# A minibinder against a Rhodospirillales membrane protein

The target is a membrane protein from Rhodospirillales, and the sequence used here may represent just one of its domains.

Its binding site includes a strand running from I34 to V36, preceded by P31 and L32. Completing the site are the aromatic residues W46 and W63, an acidic loop from D65 to E71, and the C-terminal stretch from R89 to G94. All structures and outcomes described here are computed predictions, not measurements.

Target sequence: MQWTWDDTKDRRNRAKHGLPLSMGEVGLNDPLAISVPDPHPDGDRWISICAVGGRTVVVVHTWPDDGDREEAVGRIISVRPATSHERKRYEDGG

Starting binder sequence: SKKKERLEIIKKMAEILIEEAKKGPEKTFTLILQKGNHLYVVKLRRRKDGSYYFIVQYIELNPQ

In silico complex, binder last:
């Protein structure tokens, strides 16, 4: 399974939130991540609350498609620190 | 703990998928379990070289 992202969005995310989009890849490998659909015109966006190195982050992403590719590919759109409420939600297990 | 319970459920679902993957040639095997307000989705995907990987999703169905 692979995660990809737009370099321009990565620069914007670093400027806005102080976090690289690559941090979202680490977070999305957390089997305890909690995902909620994020309705969008493109139809497949998700919001996931994840742990990364003792921190809690919120990742907006697509889900890996099932196409003919050998590796499923998902797209990371944004990464930000979780709020205290979101962190508590993650810690409580959803 | 709830985290330990969730990991055990995911592990058991993955073990089931490994056994199913031994029986047929399919590229993807999927198991879905709903428990309360949460949906567990586990997929096993096969690579051409015979290795495989898992895609795991834990979904909250009705967030408050």
């Amino acid at each position: 399974m692979q995660w990809t992202w737009d370099d321009t969005k990565d620069r914007r995310n670093r400027a806005k939130h102080g976090l690289p989009l690559s941090m979202g890849e680490v977070g999305l490998n957390d089997p305890l991540a909690i995902s909620v659909p994020d309705p969008h015109p493109d139809g497949d966006r998700w919001i996931s609350i994840c742990a990364v190195g003792g921190r809690t982050v919120v990742v907006v992403h697509t889900w890996p498609d099932d196409g003919d590719r050998e590796e499923a590919v998902g797209r990371i759109i944004s990464v930000r620190p979780a709020t205290s409420h979101e962190r508590k939600r993650y810690e409580d297990g959803g | 703990s709830k985290k330990k319970e969730r990991l055990e459920i995911i592990k058991k679902m993955a073990e089931i998928l490994i056994e199913e993957a031994k029986k047929g040639p399919e590229k993807t095997f999927t198991l879905i379990l709903q428990k309360g307000n949460h949906l567990y989705v586990v997929k096993l995907r096969r690579r051409k070289d015979g290795s495989y990987y898992f895609i795991v999703q834990y979904i909250e169905l009705n967030p408050q």

The 64-residue binder presents a helix and three strands, the third of which pairs with the target's backbone at S35. Each candidate adds substitutions to the working design, the best so far, and is compared with it.

## The third strand and its neighbouring loop

The first candidate carries K48H and Q57K. Binder K48 lies in a loop against target E70, and Q57, on the third strand, rests on target W63. Predicted affinity rises, and this becomes the working design. H48 adds a hydrogen bond to E70, while K57 stays on W63 and forms a salt bridge with target D65. Both suit an acidic surface, so either could account for the gain.

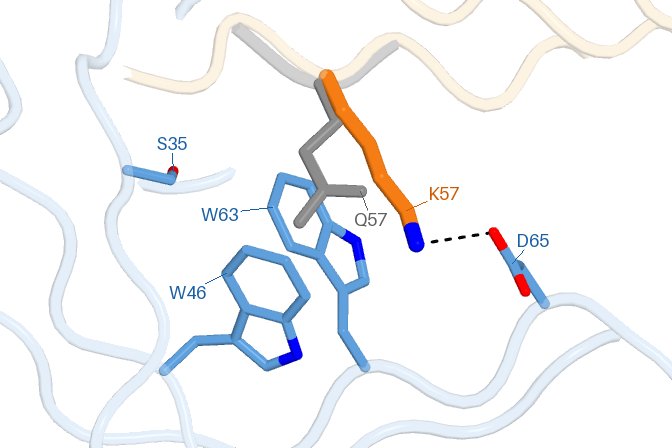
Q57K near target W46, W63 and D65, with the old side chain gray, the new one orange and target residues blue. Only one of the repeated predictions is pictured each time, with dashes for its possible hydrogen bonds; the text goes by what most predictions agree on, which may be fewer bonds.

The next candidate reverses those substitutions with H48K and K57Q, and adds V56I and Y58V on the third strand. Binder V56 only grazes the target, whereas Y58 covers target I34 and hydrogen-bonds to the G93 backbone. It ranks lower. The salt bridge from position 57 disappears, and V58 retains only the backbone pairing with target S35. Both the reversals and the smaller side chain at 58 may contribute.

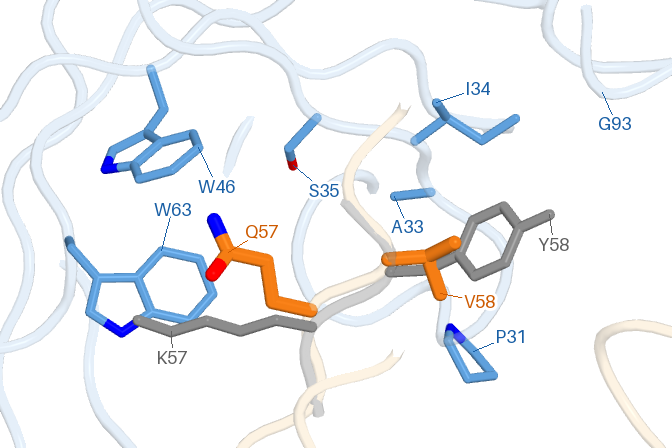
Y58V and K57Q with target I34, S35, W46, W63 and G93.

## The helix and the surface around target L32

R6M and I10Y alter the binder's helix, where R6 leans on target L32 and I10 brushes P31. The result is expected to be a much weaker binder and is set aside. M6 still meets L32 and Y10 remains marginal, so the direct contacts explain little. Binder K3 does lose its salt bridge to target E91, which may reflect a shifted helix.

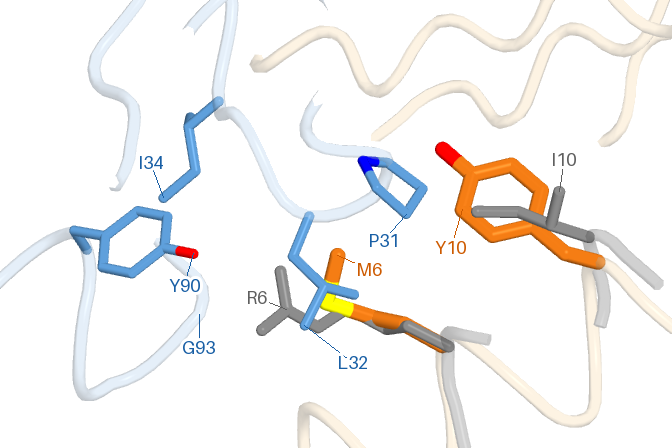
R6M and I10Y beside target P31, L32, I34 and Y90.

Another candidate combines K3L, L7A, H38F and Y58I. In the helix, binder K3 touches target L32 and pairs with E91, and L7 touches P31 and L32. On the strands, H38 meets target G93 and G94, and Y58 covers I34. The set is predicted to be beneficial and is carried forward. L3 now rests on target Y90, A7 and I58 on L32, and F38 on I34, G93 and G94. Binder R6 also gains contact with I34 and a hydrogen bond to the Y90 backbone. A snugger nonpolar patch around the arginine is a plausible cause, though no substitution can be credited alone.

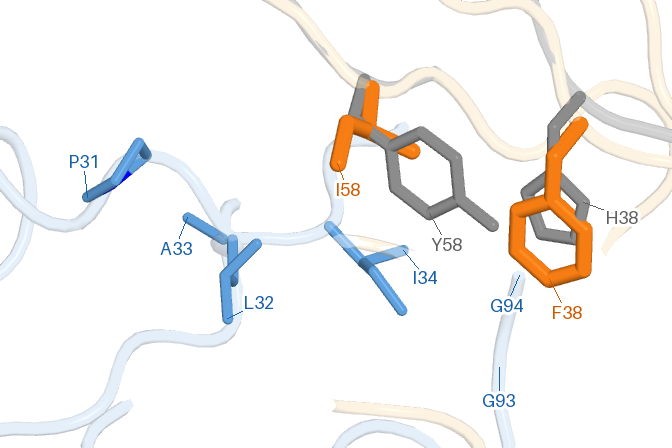
Y58I and H38F among target L32, I34, G93 and G94.

F38H and I58Y restore the original strand residues, replacing the phenylalanine over target I34 and the isoleucine against L32. Predicted affinity falls sharply. H38 keeps just a hydrogen bond to the G93 backbone, Y58 returns to I34, and binder R6 loses hold of G93 and G94. With L3 and A7 present, the F38 and I58 pair therefore matters, perhaps partly by letting R6 reach the target's tail.

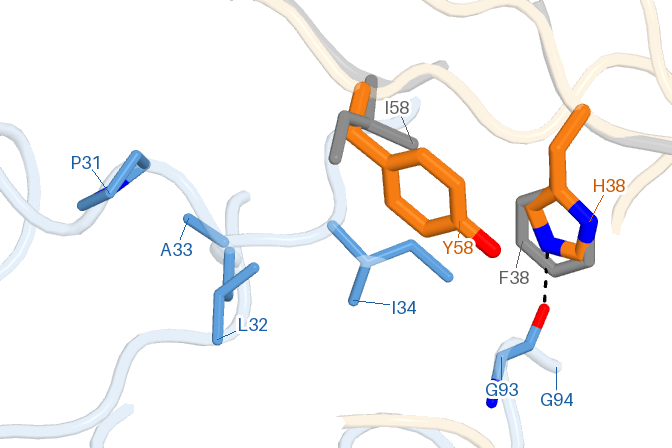
I58Y and F38H with target L32, I34, G93 and G94.

A7M enlarges a helix residue touching target L32, while R46M changes a second-strand residue with no lasting target contact. The combination is predicted to be neutral and is not adopted. M7 touches L32 as alanine does, and M46 stays out of the interface. Extra bulk at position 7 appears to be tolerated without adding much.

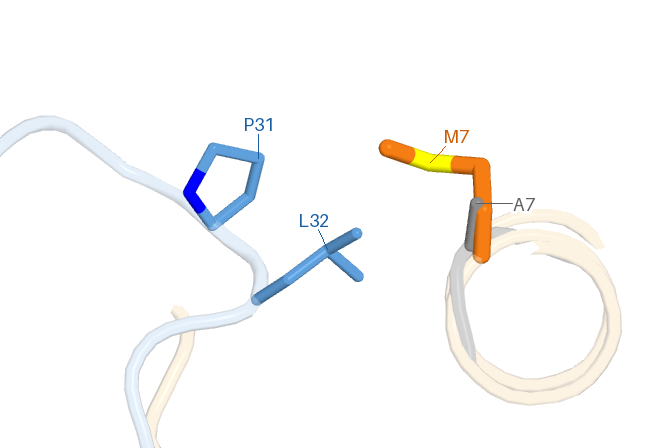
A7M next to target P31 and L32.

## The target's C-terminal stretch

K2A, R6F and E60L remove charged binder side chains. K2 lies against target D92, R6 hydrogen-bonds to the backbone of L32, Y90 and G93, and E60 forms a salt bridge with R89. The predicted loss is large, and the candidate cannot be placed reliably on the target. Phenylalanine cannot donate arginine's hydrogen bonds, nor can leucine complement R89, so either change could be responsible.

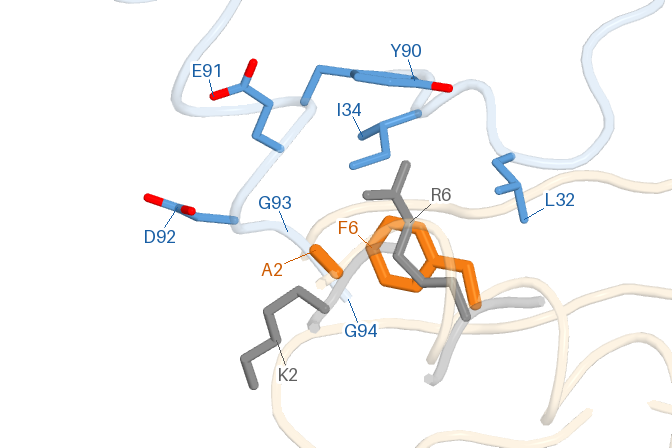
R6F and K2A laid onto the working design's pose, near target L32, Y90, D92 and G93.

R6K, F38W, I55M and I58L each preserve the general character of a side chain. They replace the binder's backbone-binding arginine, the ring over target I34, a residue skimming D66, and the isoleucine against L32. This candidate ranks far lower. W38 keeps the ring's contacts and M55 reaches target M1, but K6 bonds only to G93 and L58 leaves L32. Charge alone may be insufficient at position 6, since lysine lacks arginine's broad, flat array of hydrogen-bond donors.

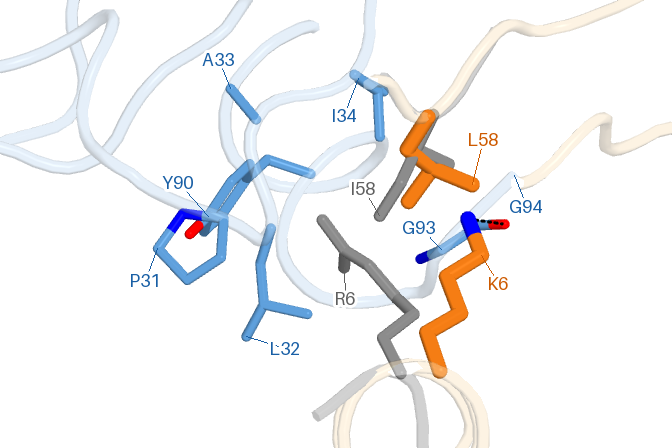
R6K and I58L with target L32, I34, Y90 and G93.

The following candidate brings together L3P, K57Y, E60Q and Q64S. Binder L3 rests on target Y90, K57 on W63, and E60 pairs with R89, while Q64 has no regular partner. It is expected to be a weaker binder. P3 and Y57 stay against those aromatic residues, and S64 just reaches target H85. Q60 keeps the strand pairing and bonds to the G93 backbone, but the salt bridge is gone and binder R6 loses G93. Those losses may outweigh the new contacts.

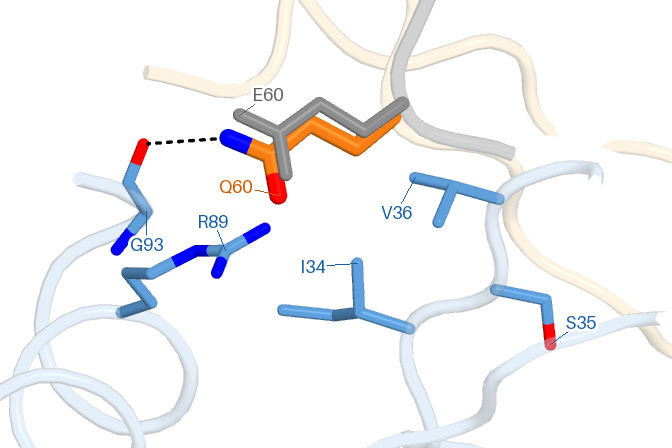
E60Q near target I34, S35, R89 and G93.

L3I, R6G, R45A and I58Q span the interface. The outgoing L3 and I58 touch target Y90 and L32, R6 grips the target's backbone, and R45 binds D66 in the acidic loop. The set is predicted to be strongly deleterious, and no dependable bound arrangement emerges. Glycine removes the arginine's hydrogen bonds and tends to destabilize helices, while glutamine puts a polar group in a nonpolar contact. Their shares of the loss cannot be separated.

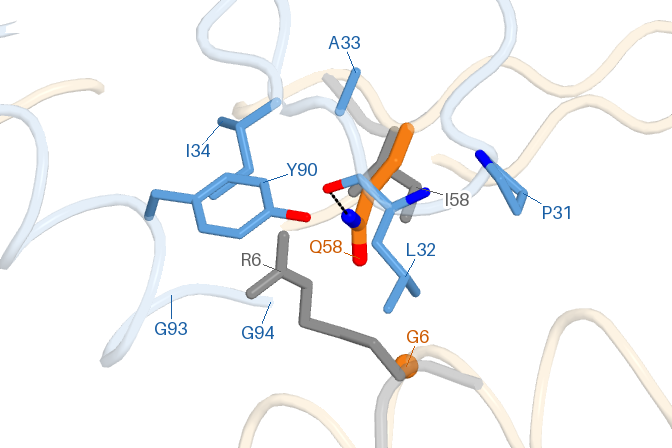
R6G and I58Q with target L32, I34, Y90 and G93.

L3H replaces the binder's leucine against target Y90, and Y40N a second-strand tyrosine that lightly touches G94. Predicted affinity falls. N40 makes no lasting contact, but H3 meets target L32, Y90 and E91 and hydrogen-bonds to the latter two. Meanwhile binder R6 loses its bond to L32 and its close fit against I34 and G93. The new contacts at position 3 may come at the arginine's expense.

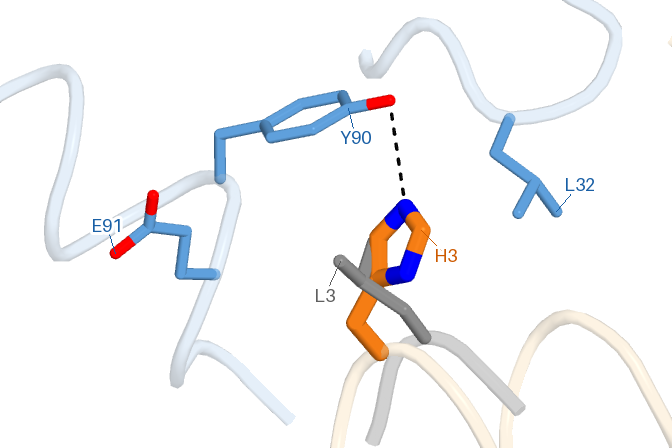
L3H beside target L32, Y90 and E91.

## The acidic loop and the binder's sheet

K43R and K57I change a binder lysine paired with target D66 and another lying on W63. Predicted affinity is essentially unchanged, and the working design stands. R43 preserves the salt bridge, and I57 still rests on W63. K57 has no salt bridge in the current working design, so a hydrocarbon side chain can apparently do its job.

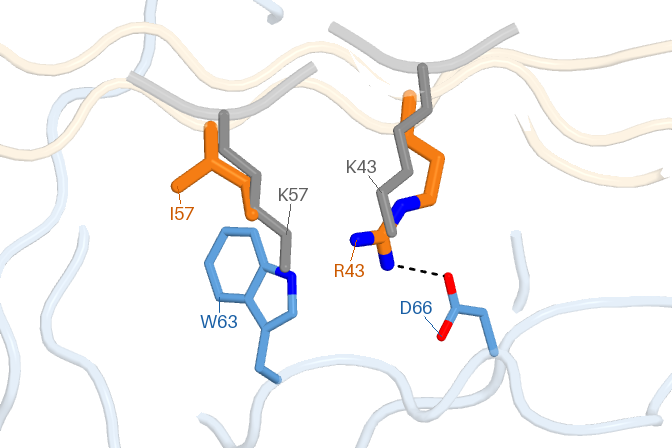
K43R and K57I with target W63 and D66.

R45E reverses the charge of a binder residue that pairs with target D66 and bonds to the loop's backbone. It comes with Y53F, which removes the hydroxyl from a ring that touches target E71 and bonds to the E70 backbone. The candidate ranks about level and is not kept. E45 lies against target R69 and bonds to the E70 backbone, despite the like charges of E70 and E71, while F53 touches E70. The loop may be adaptable enough to offer alternative partners.

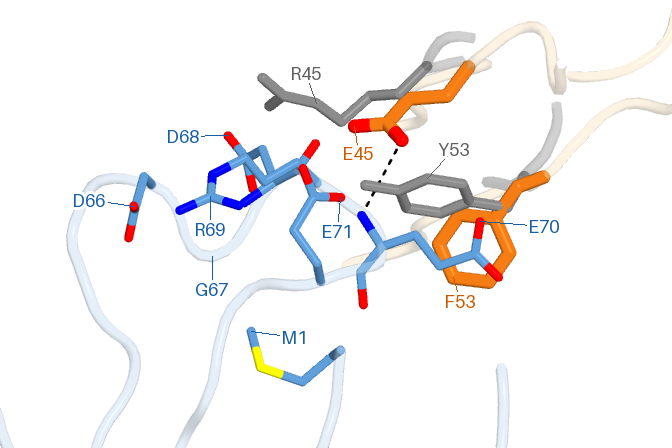
R45E and Y53F along target D66, R69, E70 and E71.

Y40L, K43P, R45L and V56A all fall in the binder's sheet. Y40 skims target G94, K43 and R45 pair with D66, and V56 touches P31. A large loss is predicted, with no trustworthy placement of the binder. Because position 45 tolerates charge reversal, losing that charge is an unlikely sole cause. Proline at 43 may disrupt the second strand, as it lacks the backbone NH used in sheet hydrogen bonding.

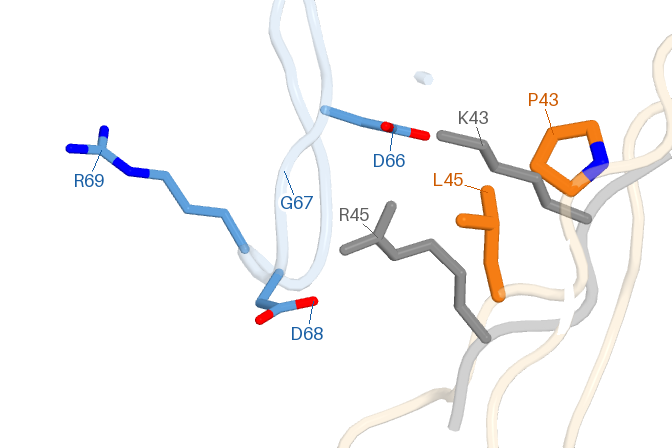
R45L and K43P near target D66, G67, D68 and R69.

I10V shortens the helix residue brushing target P31, while T28K and F29Y change first-strand residues with no persistent target contact. The candidate is expected to be a stronger binder and becomes the working design. K28 forms a salt bridge with target D66 and a hydrogen bond to the G67 backbone. V10 remains peripheral and Y29 stays clear of the target. The lysine is the likeliest contributor, although effects on the binder's own fold are possible.

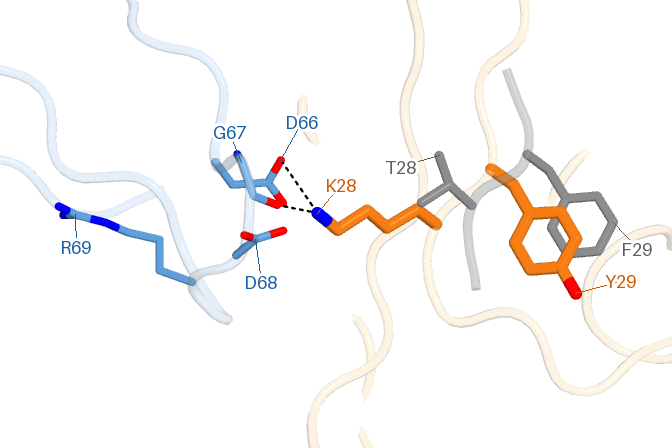
T28K and F29Y with target D66, G67, D68 and R69.

## Contacts at target Y90, P31 and W63

L3R, V56A and K57I replace the binder residues lying against target L32 and Y90, P31, and W63, respectively. The combination is predicted to be deleterious. A56 and I57 keep their partners, and R3 adds contact with target E91, but binder R6 loses its hold on G93. K57I has already appeared in a neutral pair, so suspicion falls on L3R or V56A. Proline and histidine at position 3 also accompany a loosened R6, suggesting that leucine helps seat the helix.

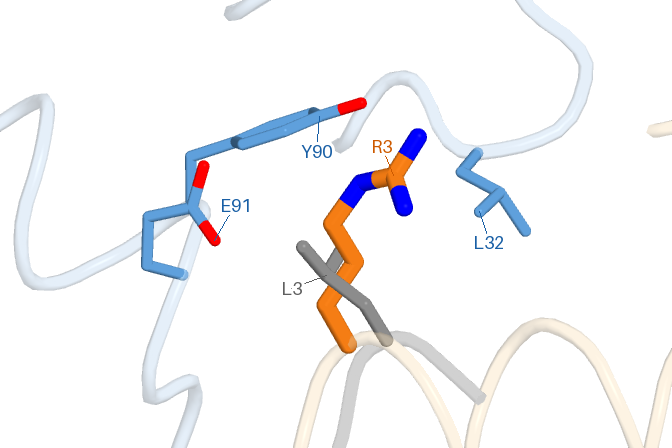
L3R against target L32, Y90 and E91.

## The assembled interface

The best design overall carries K3L, L7A, I10V, T28K, F29Y, H38F, K48H, Q57K and Y58I. It is predicted to bind much more strongly than the starting design, with a confidently modelled interface.

Final binder sequence: SKLKERAEIVKKMAEILIEEAKKGPEKKYTLILQKGNFLYVVKLRRRHDGSYYFIVKIIELNPQ

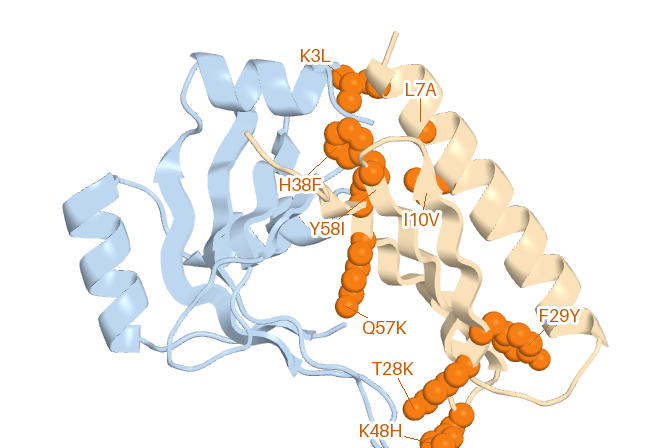
The final complex, with the target pale blue, the binder pale orange and side chains that differ from the start as orange spheres.

The predictions favor a binder that pairs its third strand with target S35 through positions 58 and 60, with E60 facing target R89. Around target L32, I34 and Y90 they favor fitted nonpolar side chains: L3, F38 and I58. Within that patch, binder R6 hydrogen-bonds to the backbone of target L32, Y90 and G93. Every candidate replacing it ranks far lower, though each also carries other substitutions.

At the target's acidic loop, the predictions favor basic or hydrogen-bonding residues such as K28, K43, R47 and H48. There is latitude here, with arginine tolerated at 43 and even glutamate at 45. Position 57 accepts lysine or isoleucine against target W63, and position 7 accepts alanine or methionine against L32.

The changes to avoid, on these predictions, are replacing R6, neutralizing E60, restoring histidine at 38 together with tyrosine at 58, and placing proline in the second strand. Added contacts at position 3 also appear to be a poor trade when they loosen R6 from the target's tail.